User: A loop phenylalanine marks the site where this nanobody meets Suppressor of fused protein (SUFU).

Target: MSTPESATVAFPHNWTADLLKTLPMIAPARQFTYPRQIAGEEDTLARGALLLMVRPPAGGSFLATCALGFTDPSVPSGLFPCPNPDELCAVAGGYAYIIDTLQPERSTHIPLKPVVEVLPVPSHHLLVFTGFHTIYAWGANGQAWHTQRLSWEGIRITGIEGDALHGTGWNMLTDQDVPFTVDLRNGQHQGGGFS

Starting nanobody: EVQLVESGGRLVRTGGSLRLSCAASGDIVSKVPMGWFRQAPGKEREVVAEITRIKSLPWHADFVKGRFTISRDNAKNTVYLQMNSLKPEDTAVYYCAADGGSQEEGEYDHWGQGTQVTVSS

Co-folded model of the target and the binder:
Amino acid sequence: MSTPESATVAFPHNWTADLLKTLPMIAPARQFTYPRQIAGEEDTLARGALLLMVRPPAGGSFLATCALGFTDPSVPSGLFPCPNPDELCAVAGGYAYIIDTLQPERSTHIPLKPVVEVLPVPSHHLLVFTGFHTIYAWGANGQAWHTQRLSWEGIRITGIEGDALHGTGWNMLTDQDVPFTVDLRNGQHQGGGFS
Amino acid sequence: EVQLVESGGRLVRTGGSLRLSCAASGDIVSKVPMGWFRQAPGKEREVVAEITRIKSLPWHADFVKGRFTISRDNAKNTVYLQMNSLKPEDTAVYYCAADGGSQEEGEYDHWGQGTQVTVSS
């Protein structure tokens, strides 16, 4: 399980949570599955799940069962605080779920499959998600921005300078990693491997 | 132009195994994301498995439940689908697909002609 030190320091949060290796012996009264199971659809837990006991500031503890996206251990799993101190980000095999800990039936599935890196950016009050093709930013009030495609596949973040997020994206036609910048204020980019 | 050619589909008995192959040729680099899809009679096409360029990271749909494995051989520009414990509901035309520049995750713009898999009772 990966929990980057910078993520823990970056944002205060009003909840606590523990990763569980197995289901509790006593069934919790409050349980939620992410994504929500819908009758008649395929079982989303066939690949396994990340299990969390979440303790919000009010409303009582609940078990969160977060379906794994990918089963390969190289894809990240972990917990991250969010710019909104009542939200929790659970990453389960590269699927990232933003959970409202005060109303746990409310969640957002980050539209990257997989998320390969989660980067807190406290200077801009953002939790930033890197996928294989794009970068997505979550703020205190929801989605802040989502970039256009930066890479045929594969993104490496190289640094942040002021409002600029620097990285490289792969250009399949030239077989080269090409630099890009993304404006942290709005998600607009210059360069990259796809353009 | 990118060309994808599937092979290996045939009639097998319930419980049997089968390996599908997808050979990529033309301008495609062996490192693009690729996937397997299937379409059963009267049903919509559905994703079966995908594999990435980076680390050849596989993903499998929930309905395969560990029975199918996607893999790739970059030296041969070929992606495989190993299908074990086959069931009659796996009967479908299986299609290979490649991401040739879609803006959306999981959208594929290059497709093969398909290979028929039939699983008898």

How do they fit together?

Model: That residue, SUFU's F132, touches T52 and L57 in the nanobody's CDR2 loop. CDR1 reaches target M172, and CDR3 meets target H133 and R149. Numbering is sequential along each chain, with no antibody scheme. The structures and binding effects here may be plausible, but all are computed rather than measured.

User: Call the best design so far the template. What do the nanobody swaps T52A and I54Y do?

Model: T52 rests on target F132, while I54 touches target E153 and hydrogen-bonds to it through its own backbone. The variant is predicted to bind better and becomes the template. A52 keeps its contact, and Y54 keeps the bond while reaching target V116 and F132. Added hydrophobic contact may help, though neither swap is isolated.

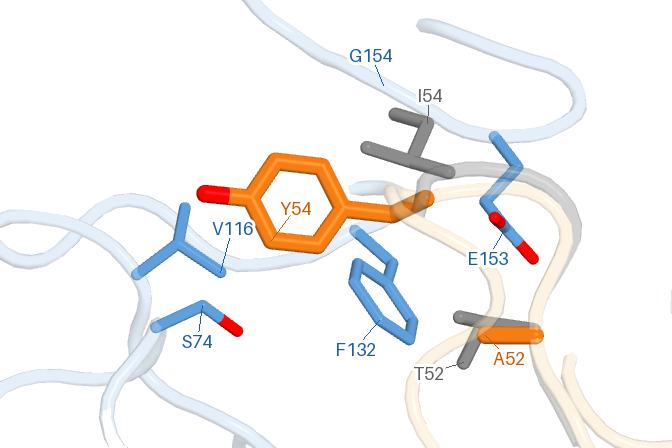
I54Y and T52A near target V116, F132 and E153, with old side chains gray, new ones orange and target residues blue. These views use one predicted model apiece and draw its polar contacts as dashes; some don't hold up in repeat predictions, and the text doesn't count them.

User: What about R53L with G100M?

Model: R53 lies against target W170 and bonds to E153 through both backbone and side chain; G100 grazes target M172. By the model, this variant is less likely to bind, so the template stays. L53 retains the packing and backbone bond, but its nonpolar side chain cannot hydrogen-bond, which may explain the drop.

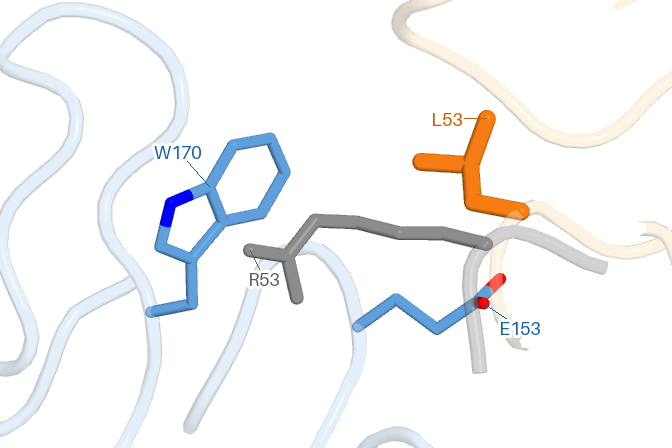
R53L beside target E153 and W170.

User: And R53V, L57H and W59S?

Model: R53 holds target E153 and W170, and L57 sits against target F70, D72 and V75. W59 contacts target R47 and F70 and bonds to G69's backbone. Predicted binding is far worse, with no reliable placement. Stripping so much nonpolar surface from CDR2 probably undermines its grip.

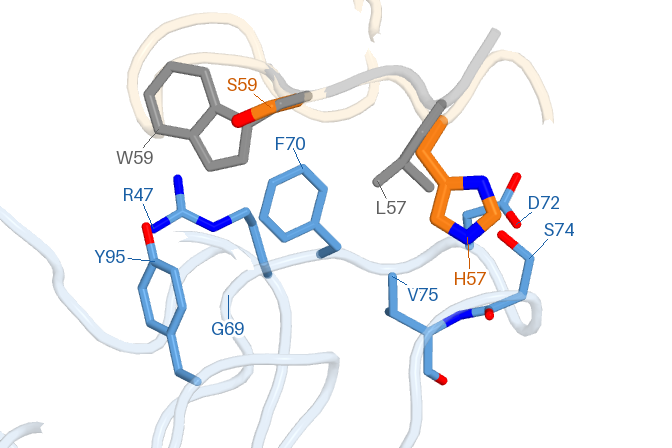
L57H and W59S laid onto the earlier pose, near target R47, F70 and V75.

User: How do K55D and G101L fare?

Model: K55 only brushes target S74, and G101 skims target W152 and M172. The model makes this variant far less likely to bind and cannot settle its position. Those light contacts explain little, though aspartate might be repelled by the acidic loop around target D72.

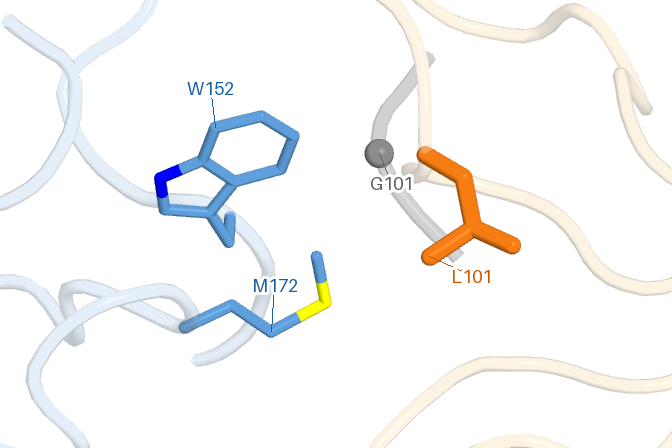
G101L laid onto the earlier pose, beside target W152 and M172.

User: Suppose W59F comes with G100Y?

Model: W59 engages target R47, G69 and F70, while G100 just reaches target M172. The pair is predicted to bind far worse, and its pose is uncertain. Phenylalanine is aromatic but lacks tryptophan's breadth and hydrogen-bond donor; tyrosine could also strain CDR3.

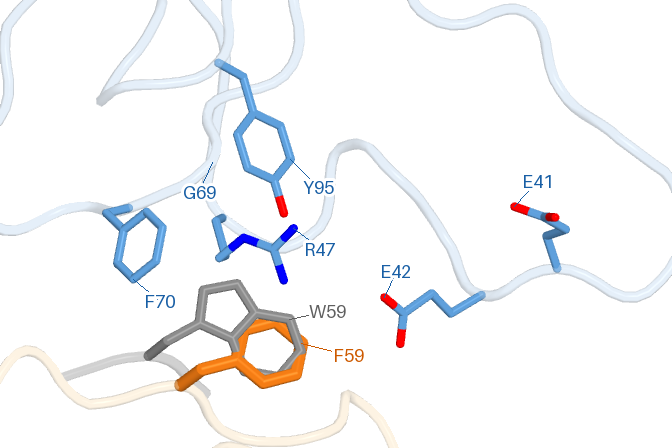
W59F among target R47, G69, F70 and Y95.

User: What happens with Y54I and E105P?

Model: Y54 contacts target V116, F132 and E153; E105 touches and hydrogen-bonds to target H133. This variant is more likely to bind, by the model, and both swaps enter the template. The restored I54 lies against F132 and E153, keeping its backbone bond. P105 gives up the H133 bond but nestles against H133 and target R149, and binder D62 gains a salt bridge to target R47. Proline may steady CDR3, though the credit cannot be divided.

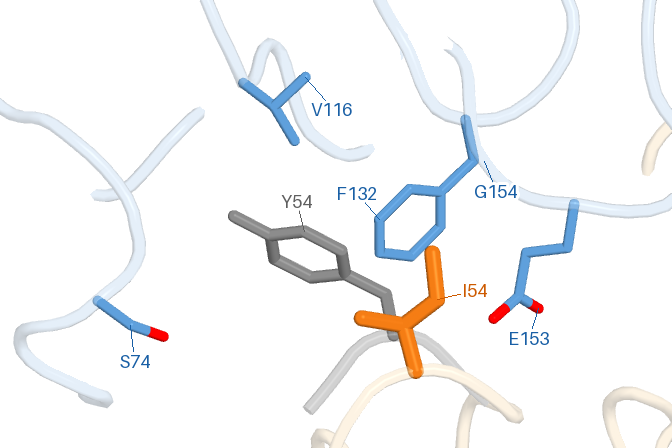
Y54I near target V116, F132 and E153.

User: How about L57Y, W59P and G100I?

Model: L57 now touches target F70, D72, V75 and F132, while W59 spans target R47, G69, F70, Y95 and K113. G100 grazes target W152. Binding is predicted to be far worse, and no dependable pose emerges. Proline removes the indole ring and may distort the backbone, while tyrosine may crowd position 57.

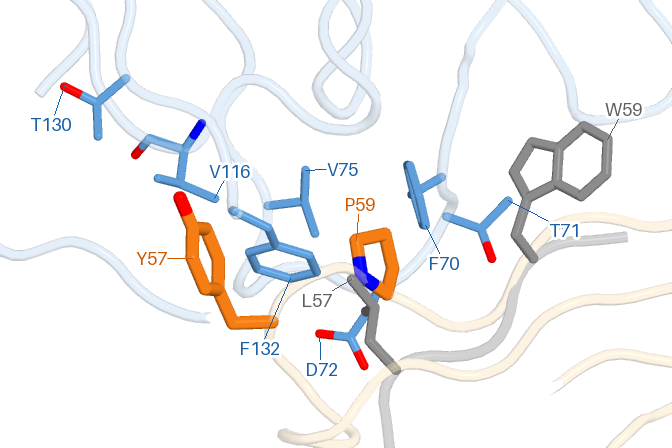
L57Y and W59P laid onto the earlier pose, near target F70, V75 and F132.

User: And I54R with W59E?

Model: I54 leans on target F132 and E153, and W59 lies among target R47, F70 and K113. The variant is far less likely to bind, by the model, which finds no convincing arrangement. Both positions probably need nonpolar bulk, even with complementary charges nearby.

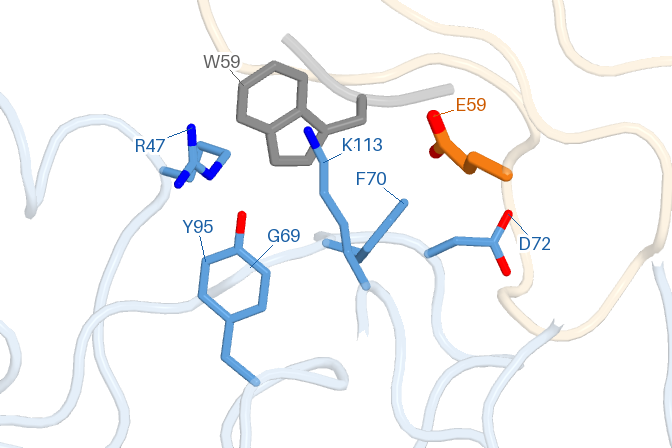
W59E laid onto the earlier pose, among target R47, F70 and K113.

User: What of W59I and G100W?

Model: Besides packing, W59 hydrogen-bonds to target G69 and Y95; G100 hardly reaches target W152. The prediction is far worse binding, without a trustworthy pose. Hydrophobicity alone may be insufficient at 59, although the bulk added at 100 could share the blame.

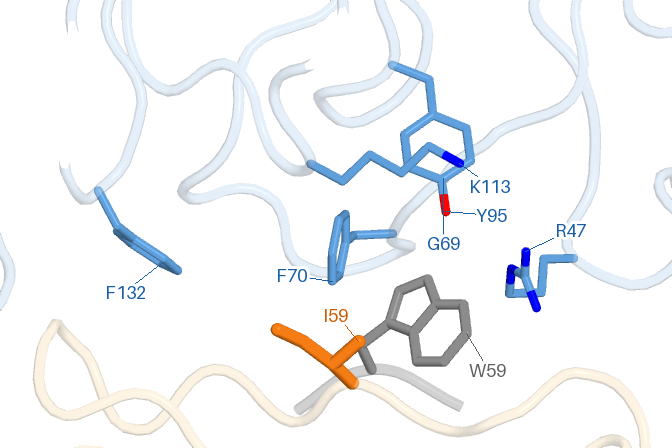
W59I near target G69, F70 and Y95.

User: What follows from K55G and E104K?

Model: K55 lightly touches target S74, as E104 does target R149. This variant is predicted to bind worse. Neither new residue keeps a steady contact, and target K113 loses its salt bridge to binder E50 and its packing with W59. A lysine near R149 may be unfavorable, or glycine may loosen CDR2.

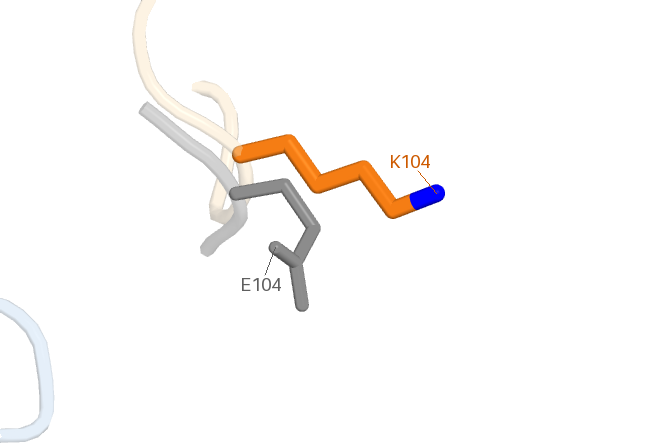
E104K, with no target residue close enough to draw.

User: What if I54Y, L57H and G100Y are combined?

Model: I54 and L57 share target F132, with L57 also covering F70, D72 and V75; G100 skims target W152. By the model, binding is far less likely, and the placement is unresolved. Y54 appears in an earlier template, so suspicion falls more on polar H57 or bulky Y100.

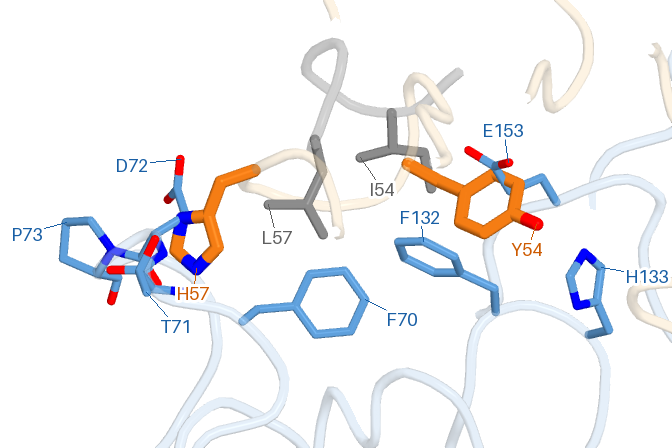
I54Y and L57H laid onto the earlier pose, near target F70, F132 and E153.

User: And R53N plus L57G?

Model: R53 meets target E153 and W170, and L57 covers the patch around target F70. Predicted binding is far worse, with no clear pose. Asparagine probably lacks arginine's reach, and glycine has no side chain to cover the patch.

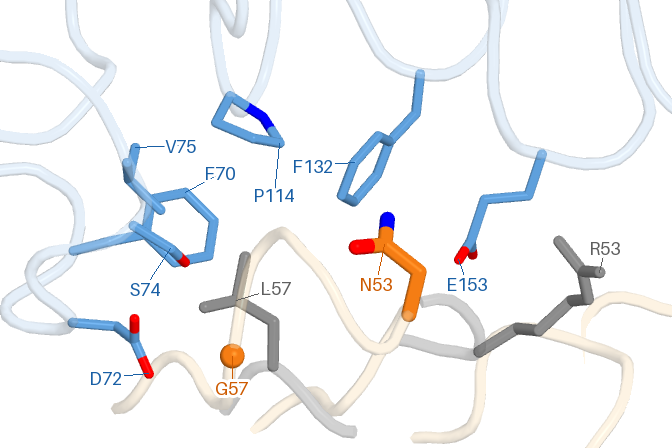
L57G and R53N laid onto the earlier pose, near target F70, V75 and E153.

User: How do V32I, G101L and S102D compare?

Model: V32 touches target M172, G101 brushes target R149, W152 and F194, and S102's backbone bonds to R149. The variant is about as likely to bind, by the model, so the template stands. The pose shifts: I32 keeps M172, L101 reaches target F132 and bonds to H133, and D102 bonds to target K113's backbone. Binder P105 leaves H133, so gains and losses may cancel. G101L thus seems tolerable in some settings.

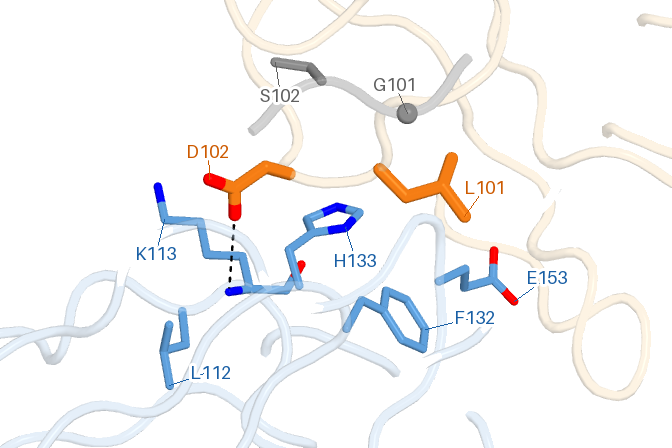
G101L and S102D near target K113, F132 and H133, with the old binder laid onto the new pose.

User: What about P33A, L57I and Q103P?

Model: P33 grazes target E153, L57 contacts target F70, D72, V75 and F132, and Q103 skirts target Q148, R149 and F194. This variant is predicted to bind far better and takes over as the template. I57 keeps all those contacts but F132, A33 and P103 remain marginal, and binder V32 gains target W152. The contacts hardly explain so large a gain; moving prolines may favor better-fitting loop shapes.

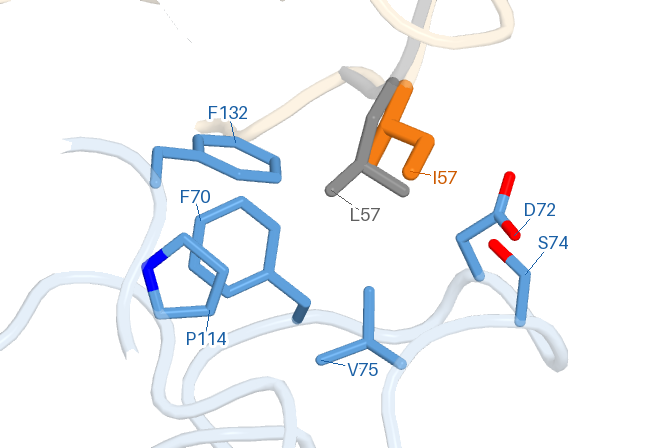
L57I beside target F70, D72, V75 and F132.

User: And R53D with P58S?

Model: R53 engages target E153 and W170, while P58 brushes target F70 and D72. The model rates binding far less likely and offers no reliable pose. Aspartate may repel E153, and losing proline may relax CDR2.

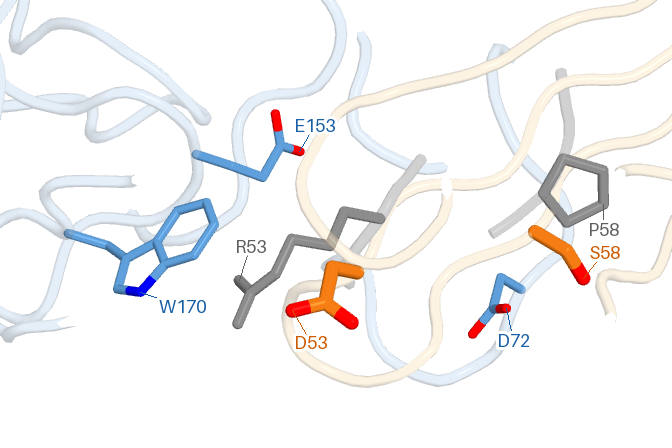
R53D and P58S near target D72, E153 and W170.

User: What do I54T, I57L and P103E give?

Model: I54 rests on target F132 and E153, I57 covers the target F70 patch, and P103 grazes target R149 and F194. They are predicted to bind worse, leaving the template unchanged. T54 trades packing on E153 for a hydrogen bond, L57 regains F132, and E103 stays peripheral. Lost hydrophobic surface or loop stiffness may outweigh the added contacts.

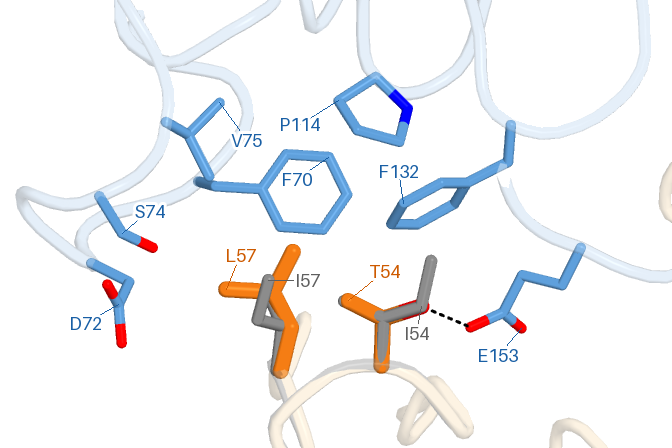
I57L and I54T near target F70, F132 and E153.

User: How about I54V and P58F?

Model: I54 contacts target F132 and E153, and P58 sits at the edge of target F70 and D72. The variant is far less likely to bind, by the model. Yet V54 keeps the same partners and F58 still brushes F70, so contacts leave this unexplained. Proline at 58 may be holding CDR2 in shape.

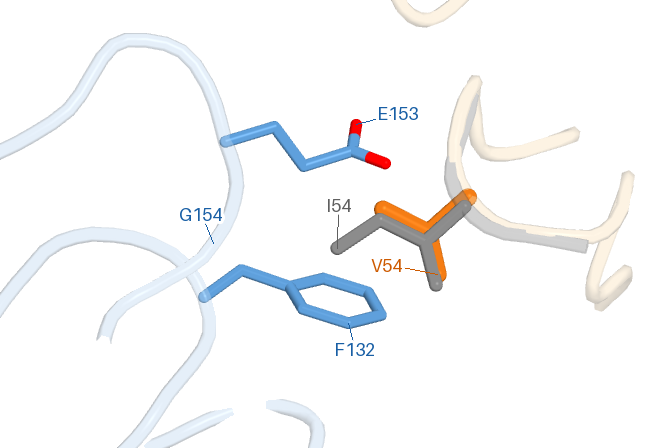
I54V beside target F132, E153 and G154.

User: Which design comes out best?

Model: The template carrying P33A, T52A, L57I, Q103P and E105P. It is predicted to bind far better than the start, with a confidently modelled interface.

Final nanobody: EVQLVESGGRLVRTGGSLRLSCAASGDIVSKVAMGWFRQAPGKEREVVAEIARIKSIPWHADFVKGRFTISRDNAKNTVYLQMNSLKPEDTAVYYCAADGGSPEPGEYDHWGQGTQVTVSS

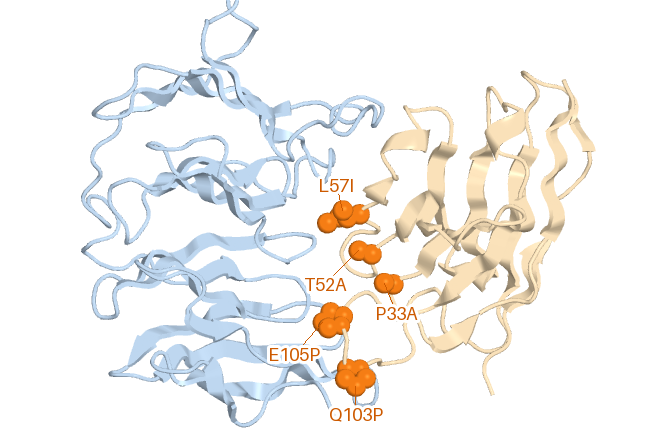
The final complex, with SUFU pale blue, the nanobody pale orange and side chains that differ from the start as orange spheres.

User: So what does this target want from a binder?

Model: The predictions favor an interface carried by CDR2, although every swap comes with others, so individual preferences are inferred. Tryptophan at binder position 59 packs against target R47, F70 and K113 and bonds to G69 and Y95. Isoleucine or leucine at 57 covers target F70 and V75. Arginine at 53 and a sizeable hydrophobic residue at 54 bond through their backbones to target E153, while small A52 fits against F132.

Around that core, binder E50, D62, K65 and D99 pair with opposite charges on target K113, R47, D43 and R149, respectively, and binder V32 meets target W152 and M172. The favored loops have alanine at 33, glycine at 100 and prolines at 58, 103 and 105. The predictions argue against replacing W59, R53, K55 or P58, putting glycine or a ring at 57, adding charge at 54, or enlarging G100.